# Reading a nanobody interface on ArsR1

The binder covers a patch of helix and adjoining loop on ArsR1, an ArsR-family transcriptional regulator from Sphingomonadaceae. This surface mixes charged side chains with leucines and a histidine.

Target sequence: MDSSAMVEALAALGQPTRHDIYRLLARAPEGLPAGEIARHLNVAANTLSSHLGILSRAHLVSSRRAGKQVIYQADTAAASSIGTYLNGLASVTP

Starting nanobody: EVQLVESGGGLVQAGGSLRLSCVASGINIETTFMAWYRQPPGNERDWVATIWRSFTGYADSVKGRFTVSRDNAKNTLYLQMNSLEPEDTATYYCWDDDNNIWGQGTLVTVSS

Computed backbone of the complex, before any changes:
């Protein structure tokens, strides 16, 4: 993940509701439909849809069809990449 | 100050059951993003289960066998572990994700 993509991912996670969406999905390995995410977070459907769009464009979540539902999943490899990046910034000793 | 104190670990035969407890202070467990992790001997800590508000989530390796729950009146998190296997042998930790606080851990040993 290059520096520009990393900045976009950090910006996407840097909002409290999007952070909550991501950490919820990271603990739901099979994913969740938008309605369930909205229910657990107590967030209006239109607000959630906007946040999921931002997270998807930043490649932090993905979606798939399961019958009539769209199921969202967290990309946990993205979280690993962010962690590695931040650890690198904190490492000031060779 | 947040403190998490685990208990209930011990030696159990394969196929047995244990219930772990995590007594919390300094937080309201009803609304806190709480989890159980485990660290098998010589390995990294692995996520086991999460409870947050109405949500519960489980790692694939424990789904159907383990149940996370809480008692809000006692401010206590539980992990009910059924059908235990030797591969479940680990130190089990309570984790407060909101405050980045670990408990001290409780050892579970499952003998064959």
């Amino acid at each position: 993940m290059d520096s520009s993509a990393m900045v976009e991912a950090l910006a996407a996670l840097g909002q409290p509701t999007r952070h909550d969406i991501y950490r919820l999905l990271a603990r739901a390995p099979e994913g969740l439909p938008a309605g369930e995410i909205a229910r657990h977070l107590n967030v209006a459907a239109n607000t959630l849809s906007s946040h999921l769009g931002i997270l998807s464009r930043a490649h932090l979540v993905s979606s798939r069809r399961a019958g009539k539902q769209v199921i969202y999943q967290a990309d946990t490899a993205a979280a690993s990449s962010i962690g590695t990046y931040l650890n690198g910034l904190a490492s000031v000793t060779p | 100050e947040v403190q998490l104190v685990e208990s209930g670990g011990g030696l159990v035969q394969a196929g047995g059951s244990l219930r772990l407890s995590c007594v919390a202070s300094g937080i309201n467990i009803e609304t806190t993003f709480m989890a159980w992790y485990r660290q098998p001997p010589g390995n990294e800590r692995d996520w086991v289960a999460t409870i947050w508000r109405s949500f519960t989530g489980y790692a694939d390796s424990v789904k159907g066998r383990f149940t996370v729950s809480r008692d809000n009146a006692k401010n206590t998190l539980y992990l009910q572990m059924n059908s235990l296997e030797p591969e479940d042998t680990a130190t089990y930790y309570c984790w407060d994700d909101d405050n980045n606080i670990w408990g001290q851990g409780t050892l579970v040993t499952v003998s064959s």

Numbering is sequential along each chain and follows no antibody scheme. All structures and outcomes here are computed, and nothing has been measured.

At the start, the binder's Phe33 (CDR1), Tyr37 and Trp47 (framework), and Thr50 and Phe55 (CDR2) surround target Arg27. Its Trp52 and Ser54 (CDR2) reach target Leu24 and His40 respectively, while Asp97 and Asp98 (CDR3) pair with target Arg23.

Every swap is in the binder. Each mutant is built on, and compared with, the incumbent, meaning the best design so far.

## Mutant 1

Q: What do Trp52→Tyr, Ser54→Gly, Gly57→Ser and Tyr58→Phe do in CDR2?

A: They are predicted to diminish binding sharply, and no reliable pose emerges. In the incumbent, Trp52 lies against target Asp20, Leu24 and Leu41, and Ser54 hydrogen-bonds to target His40. Tyrosine offers a smaller ring and glycine has no hydroxyl, so either could matter.

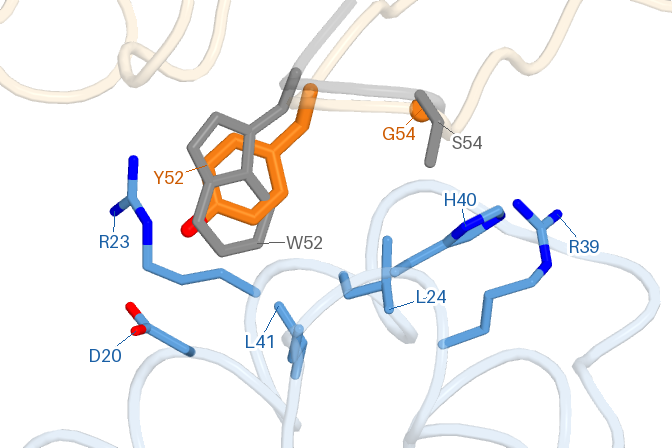
Trp52→Tyr and Ser54→Gly near target Asp20, Leu24, His40 and Leu41, with old side chains gray, new ones orange and target residues blue. Here and below, any dashes link polar atoms that lie close in one sampled model; only those that persist from model to model count as bonds in the text.

## Mutant 2

Q: How does CDR2 take Phe55→Pro with Gly57→Tyr?

A: Predicted binding falls steeply. Binder Phe55 had covered target Leu24, Arg27, Ala28 and His40. Proline removes that ring and constrains the backbone, while tyrosine adds bulk where glycine only grazed target Arg27. With no dependable pose, both remain suspects.

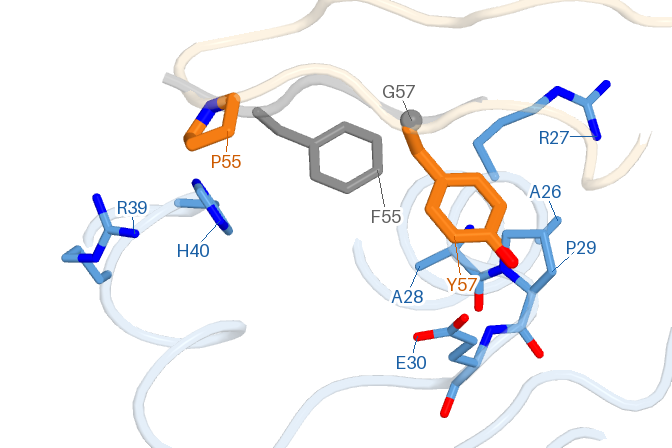
Phe55→Pro and Gly57→Tyr, laid onto the incumbent's pose, near target Arg27, Ala28 and His40.

## Mutant 3

Q: What follows from Ser54→Thr, Phe55→Leu and Gly57→Ser?

A: These modest-looking swaps are predicted to diminish binding greatly, leaving the placement uncertain. Threonine keeps a hydroxyl for target His40 and leucine stays hydrophobic, but both alter the shape. The flat face of binder Phe55 may matter as much as its greasiness.

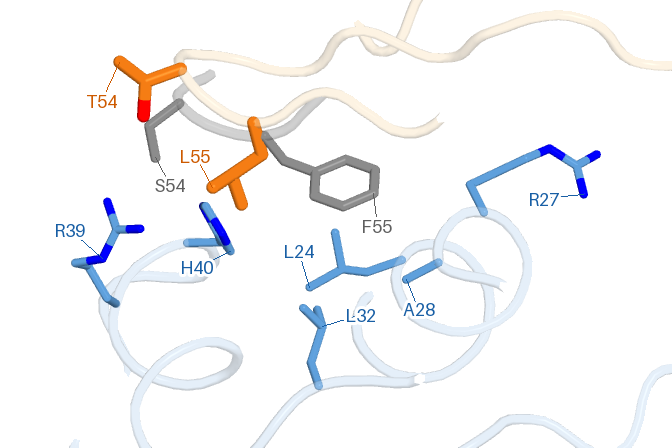
Phe55→Leu and Ser54→Thr, overlaid on the incumbent's pose, beside target Leu24, Arg27 and His40.

## Mutant 4

Q: What if Thr50→Ile, Ser54→Ile and Tyr58→Phe in CDR2 join Asp97→Ser in CDR3?

A: A large loss of binding is predicted, with no convincing pose. The swaps remove the hydroxyl that bonded to target His40 and a charge that paired with target Arg23. They also enlarge binder residue 50, which sat against target Arg27. Their effects cannot be separated.

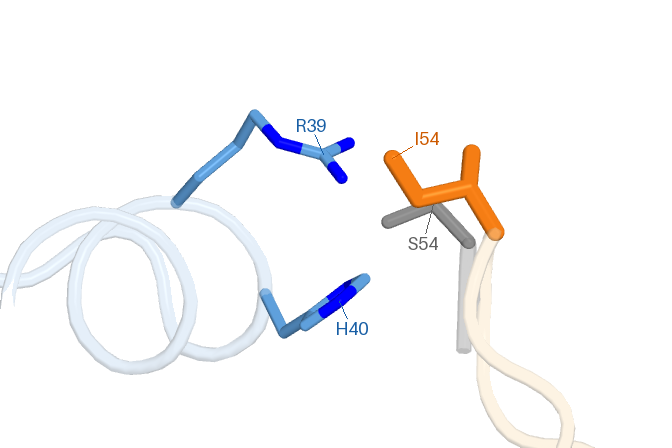
Ser54→Ile, placed on the incumbent's pose, near target Arg39 and His40.

## Mutant 5

Q: How do Asp97→Gln and Asn100→Gln in CDR3 fare?

A: The pair is predicted to boost binding, and this mutant becomes the incumbent. Binder residue 97 gives up its salt bridge and merely brushes target Arg23, while residue 100 has no steady contact before or after. Elsewhere, binder Trp52 gains packing on target Arg23, and Phe55 on target Leu32. That closer fit may outweigh the lost charge pair.

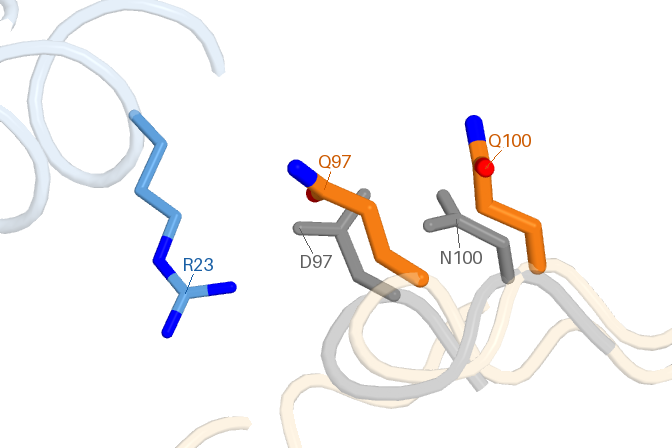
Asp97→Gln and Asn100→Gln, shown with target Arg23.

## Mutant 6

Q: What comes of Thr50→His, Phe55→Leu and Gly57→Pro?

A: Binding is predicted to diminish severely, and the pose is unresolved. Histidine may crowd target Arg27, where threonine fitted, and proline restricts CDR2. Leucine again replaces the ring spanning target Leu24, Leu32 and His40, though here too it has company.

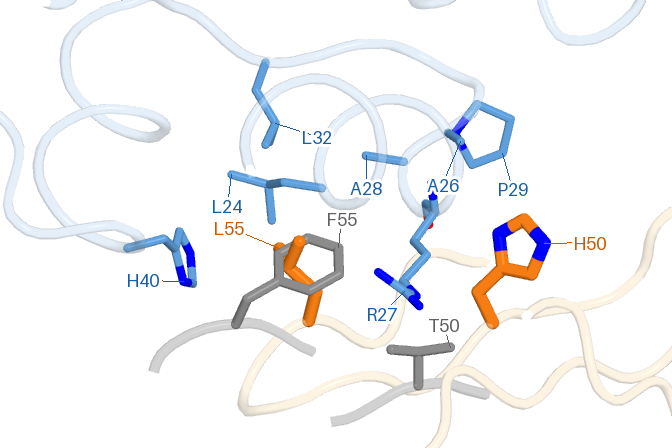
Phe55→Leu and Thr50→His among target Leu24, Arg27, Leu32 and His40.

## Mutant 7

Q: Does Arg53→Phe with Ser54→Thr change the picture in CDR2?

A: It is predicted to diminish binding heavily, yielding no trustworthy pose. Binder Arg53 only skims target Asp20, His40 and Leu41, but its positive charge could still favor the aspartate. Phenylalanine removes that attraction, and threonine's extra methyl might disturb the hydrogen bond to His40.

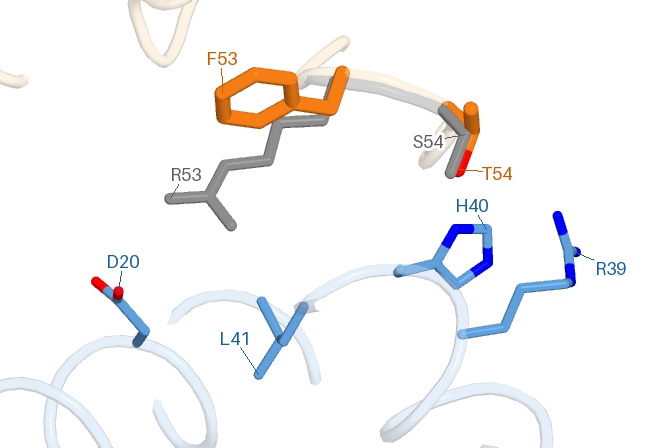
Arg53→Phe and Ser54→Thr, set on the incumbent's pose, near target Asp20, His40 and Leu41.

## Mutant 8

Q: And Arg53→Ile with Ser54→Gln?

A: Again predicted binding drops far, without a settled pose. Isoleucine offers no charge to target Asp20, and glutamine carries its polar group farther out than the serine that reached target His40. Both positions change together, so neither can be singled out.

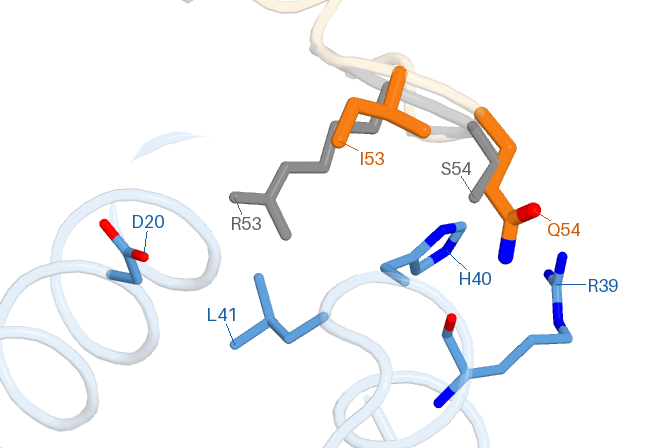
Ser54→Gln and Arg53→Ile, superposed on the incumbent's pose, beside target Asp20, Arg39 and His40.

## Mutant 9

Q: What is the effect of Arg53→Lys and Gly57→Asn?

A: They are predicted to diminish binding, though less drastically. Binder Asn57 adds a hydrogen bond to the backbone of target Arg27, while Lys53 grazes only target His40. Meanwhile binder Trp47 loses its packing on target Pro29, and Phe55 on target Leu32. The new bond apparently does not repay those losses.

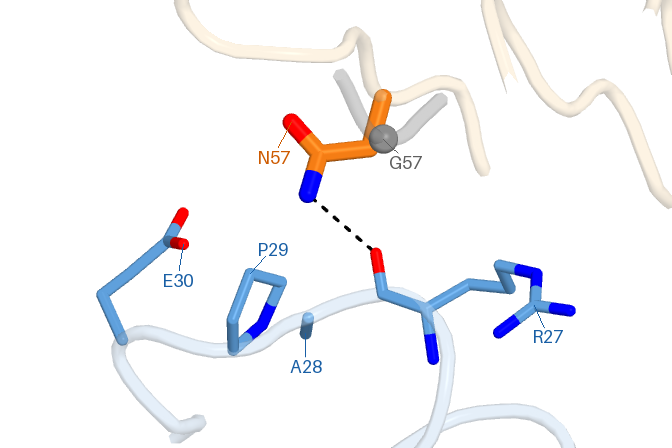
Gly57→Asn alongside target Arg27, Ala28, Pro29 and Glu30.

## Mutant 10

Q: Where do Ser54→Arg and Phe55→Tyr lead?

A: Predicted binding is much diminished, and the binder finds no clear placement. Arginine puts a long cation where serine bonded to target His40, next to target Arg39. Tyrosine brings a hydroxyl toward target Leu24 and Leu32, where it may lack a partner.

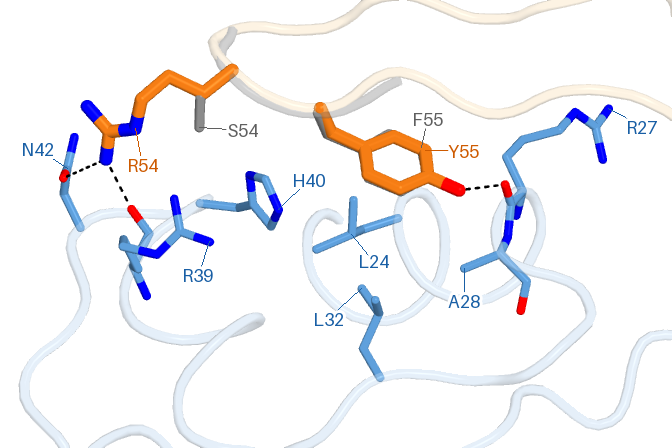
Phe55→Tyr and Ser54→Arg near target Leu24, Leu32, Arg39 and His40.

## Mutant 11

Q: What about Asn28→Thr and Phe33→Leu in CDR1, Gly57→Ile in CDR2 and Gln97→Asp in CDR3?

A: Together they are predicted to boost binding, giving a new incumbent. The pose shifts. Binder Ile57 packs against target Ala28, Leu32 and His40, which glycine could not do. The restored Asp97 forms salt bridges with target Arg23 and Arg27, Leu33 keeps phenylalanine's packing on both, and Thr28 makes no steady contact.

Binder Trp47 gains a hydrogen bond to the backbone of target Arg27 and packing on target Ala28 and Glu30. In exchange, Ser54 loses its bond to target His40, and Phe55 leaves target Arg27 and Ala28. Hydrophobic filling and charge pairing plausibly both help, but no swap is isolated.

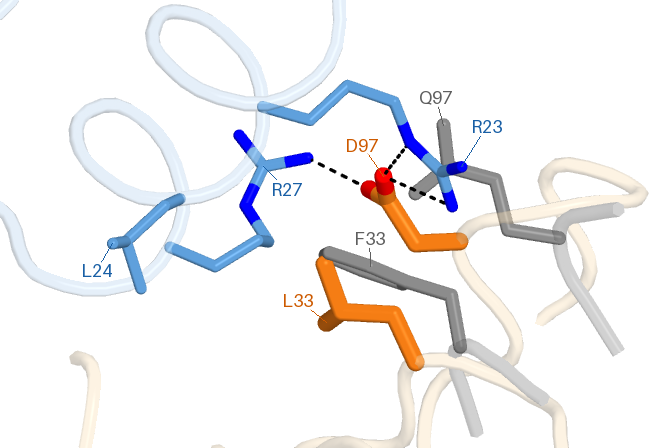
Phe33→Leu and Gln97→Asp beside target Arg23, Leu24 and Arg27.

## Mutant 12

Q: How do Arg53→Lys, Tyr58→Asn and Asp98→Pro compare?

A: They are predicted to diminish binding greatly. In the incumbent, Arg53 forms a salt bridge with target Asp20, and Asp98 with target Arg23. Neither replacement holds a steady contact, even though lysine stays positive. Binder Asp97 also stops packing on target Arg27, while residue 58 still just brushes target Glu30. The broken charge pairs are the likeliest cause.

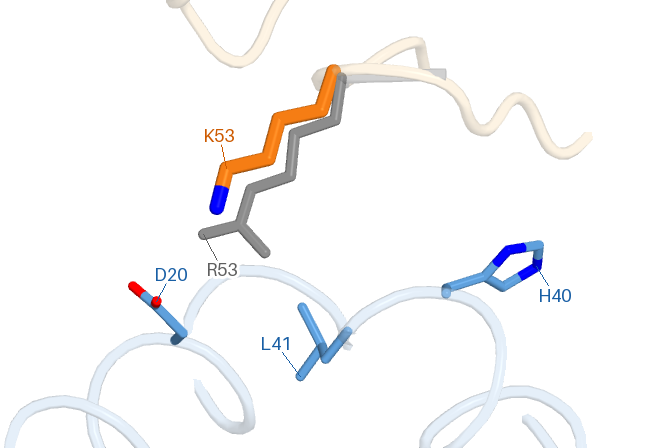
Arg53→Lys with target Asp20, His40 and Leu41.

## Mutant 13

Q: What happens with Thr50→Tyr, Trp52→His, Ala59→His and Asp97→Glu?

A: A steep decline in binding is predicted, with no credible pose. The incumbent's Thr50 hydrogen-bonds to the backbone of target Arg27, where tyrosine may be too large. Histidine at 52 would cover less of target Asp20 and Leu24, and glutamate lengthens the arm that paired with both target arginines. Binder Ala59 had scarcely met target Glu30.

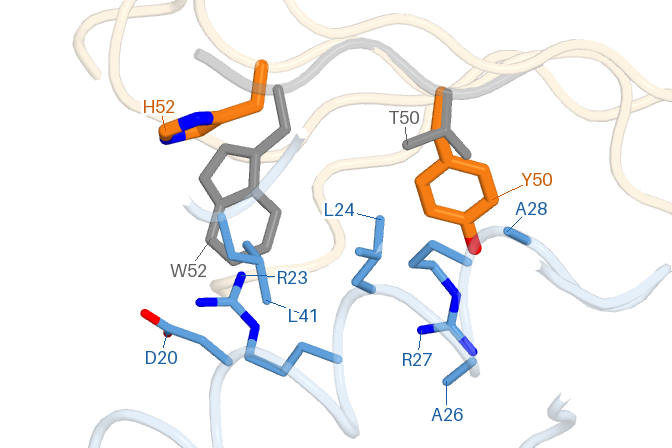
Trp52→His and Thr50→Tyr, laid onto the incumbent's pose, near target Asp20, Leu24 and Arg27.

## Mutant 14

Q: What do Leu33→Lys and Phe55→Tyr bring?

A: They are predicted to diminish binding sharply, and the pose becomes unreliable. Binder Leu33 rested on target Arg23 and Arg27, which would probably repel a lysine. Tyrosine, the polar relative of the ring on target Leu24 and His40, also appeared in mutant 10 and may contribute.

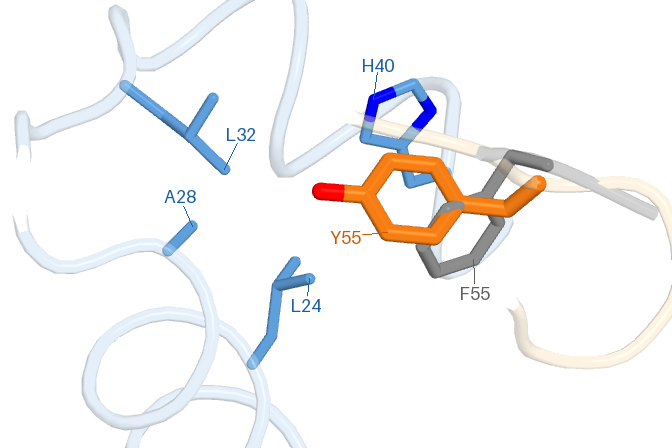
Phe55→Tyr, overlaid on the incumbent's pose, with target Leu24, Ala28, Leu32 and His40.

## Mutant 15

Q: How does the binder respond to Leu33→Ile, with Trp95→Lys and Asp98→Tyr in CDR3?

A: Its predicted binding plunges, and no firm pose remains. Tyrosine cannot keep the salt bridge to target Arg23, and lysine adds positive charge where tryptophan grazed target Arg27. Both changes seem ill suited to a basic patch, which obscures any effect of isoleucine's different branching.

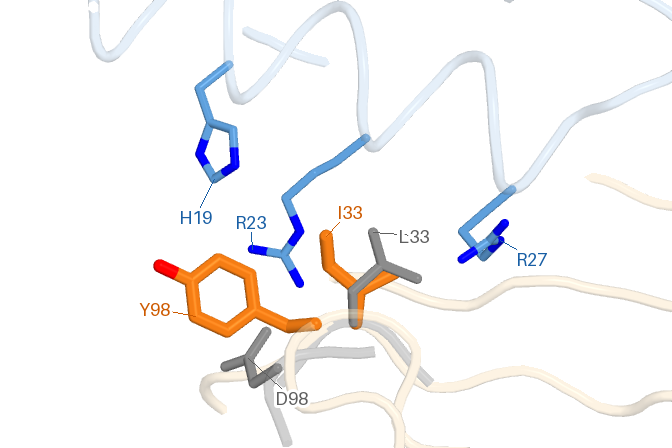
Leu33→Ile and Asp98→Tyr, placed on the incumbent's pose, near target His19, Arg23 and Arg27.

## Mutant 16

Q: What results from Thr50→Asn, Ile57→Phe and Asp97→Gly?

A: This trio is predicted to diminish binding severely, leaving the pose in doubt. Glycine removes the carboxylate shared by target Arg23 and Arg27. Phenylalanine may overfill isoleucine's spot on target Ala28, Leu32 and His40, and asparagine may miss threonine's bond to the Arg27 backbone.

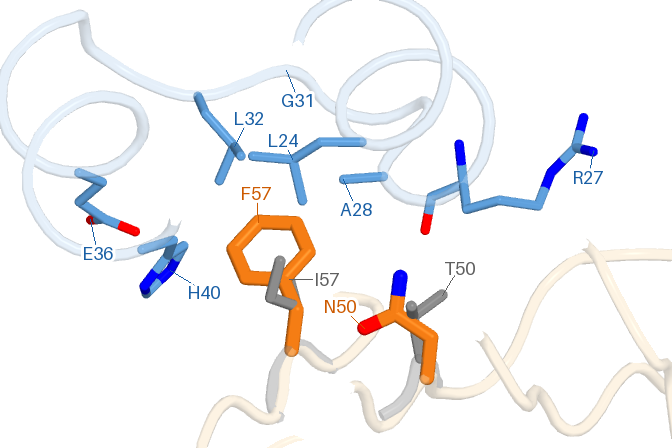
Ile57→Phe and Thr50→Asn, set on the incumbent's pose, near target Arg27, Ala28, Leu32 and His40.

## Mutant 17

Q: What do Glu30→Ser, Thr31→Asn and Thr32→Ala do in the binder's CDR1?

A: They are predicted to boost binding, and the mutant takes over as incumbent. None of these positions touches the target steadily, before or after, so contacts do not explain the gain. An indirect effect on loop shape is possible.

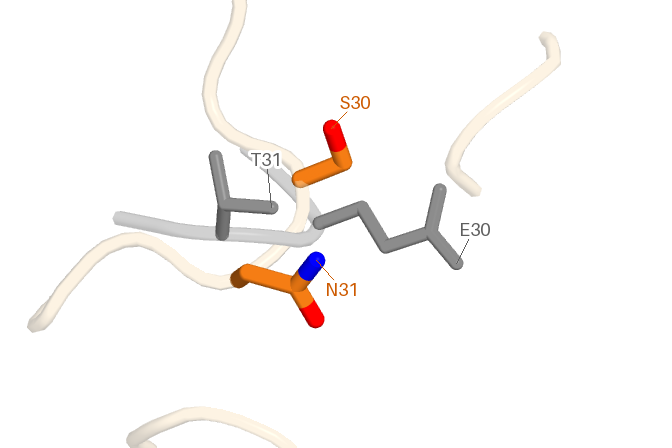
Glu30→Ser and Thr31→Asn, with no target residue close enough to draw.

## Mutant 18

Q: How do Thr50→Ser, Trp52→Ser, Phe55→Arg and Tyr58→Asn play out?

A: A large drop in binding is predicted. Binder residue 52 trades broad packing on target Asp20, Arg23, Leu24 and Leu41 for a hydrogen bond to target His40. Arg55 leaves target Leu24 and packs on His40 and the like-charged Arg39, while binder Arg53 loses its salt bridge to target Asp20.

Binder Ser50 keeps threonine's contacts, Asn58 stays marginal, and Leu33 gains target Leu24. Lost aromatic packing and poorer charge matching probably dominate.

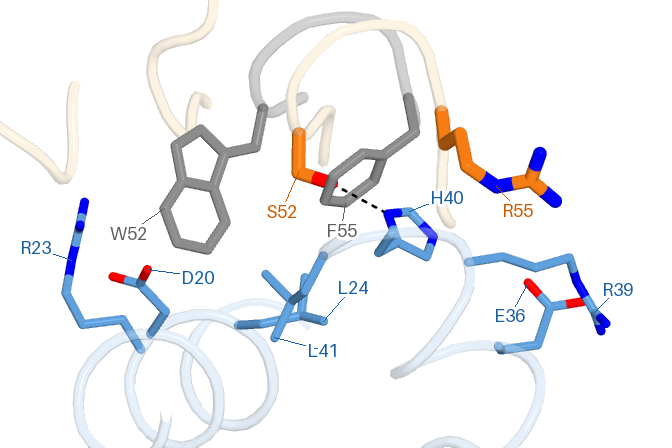
Trp52→Ser and Phe55→Arg among target Asp20, Leu24, Arg39 and His40.

## The resulting design

Mutant 17 is the best overall, with a confidently modelled interface and far better predicted binding than the start. It carries Asn28→Thr, Glu30→Ser, Thr31→Asn, Thr32→Ala, Phe33→Leu, Gly57→Ile and Asn100→Gln, with residue 97 back to aspartate.

Final sequence: EVQLVESGGGLVQAGGSLRLSCVASGITISNALMAWYRQPPGNERDWVATIWRSFTIYADSVKGRFTVSRDNAKNTLYLQMNSLEPEDTATYYCWDDDNQIWGQGTLVTVSS

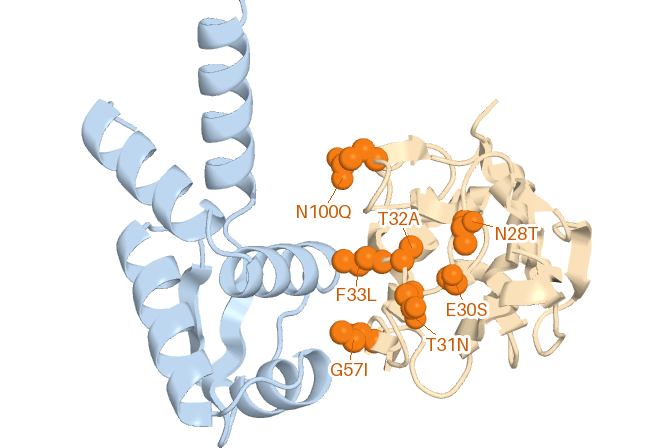
The final complex, with the target pale blue, the binder pale orange and side chains that differ from the start as orange spheres.

## What this target wants

The predictions favor surrounding target Arg23 and Arg27 with acidic and hydrophobic side chains. Binder Asp97 and Asp98 supply the charge, although glutamine at 97 served in an earlier pose. Leu33 packs on both arginines, Tyr37 hydrogen-bonds to Arg27, and Trp47 and the small Thr50 engage its backbone.

On the neighboring target leucines and His40, they favor aromatic Trp52 and Phe55 and aliphatic Ile57, with Arg53 reaching target Asp20.

They disfavor replacing those aromatics, enlarging binder residue 50, removing the charge at 98, or placing cations near the target's arginines. Because every mutant combines swaps, these preferences are inferred from patterns, and none is established for a position alone.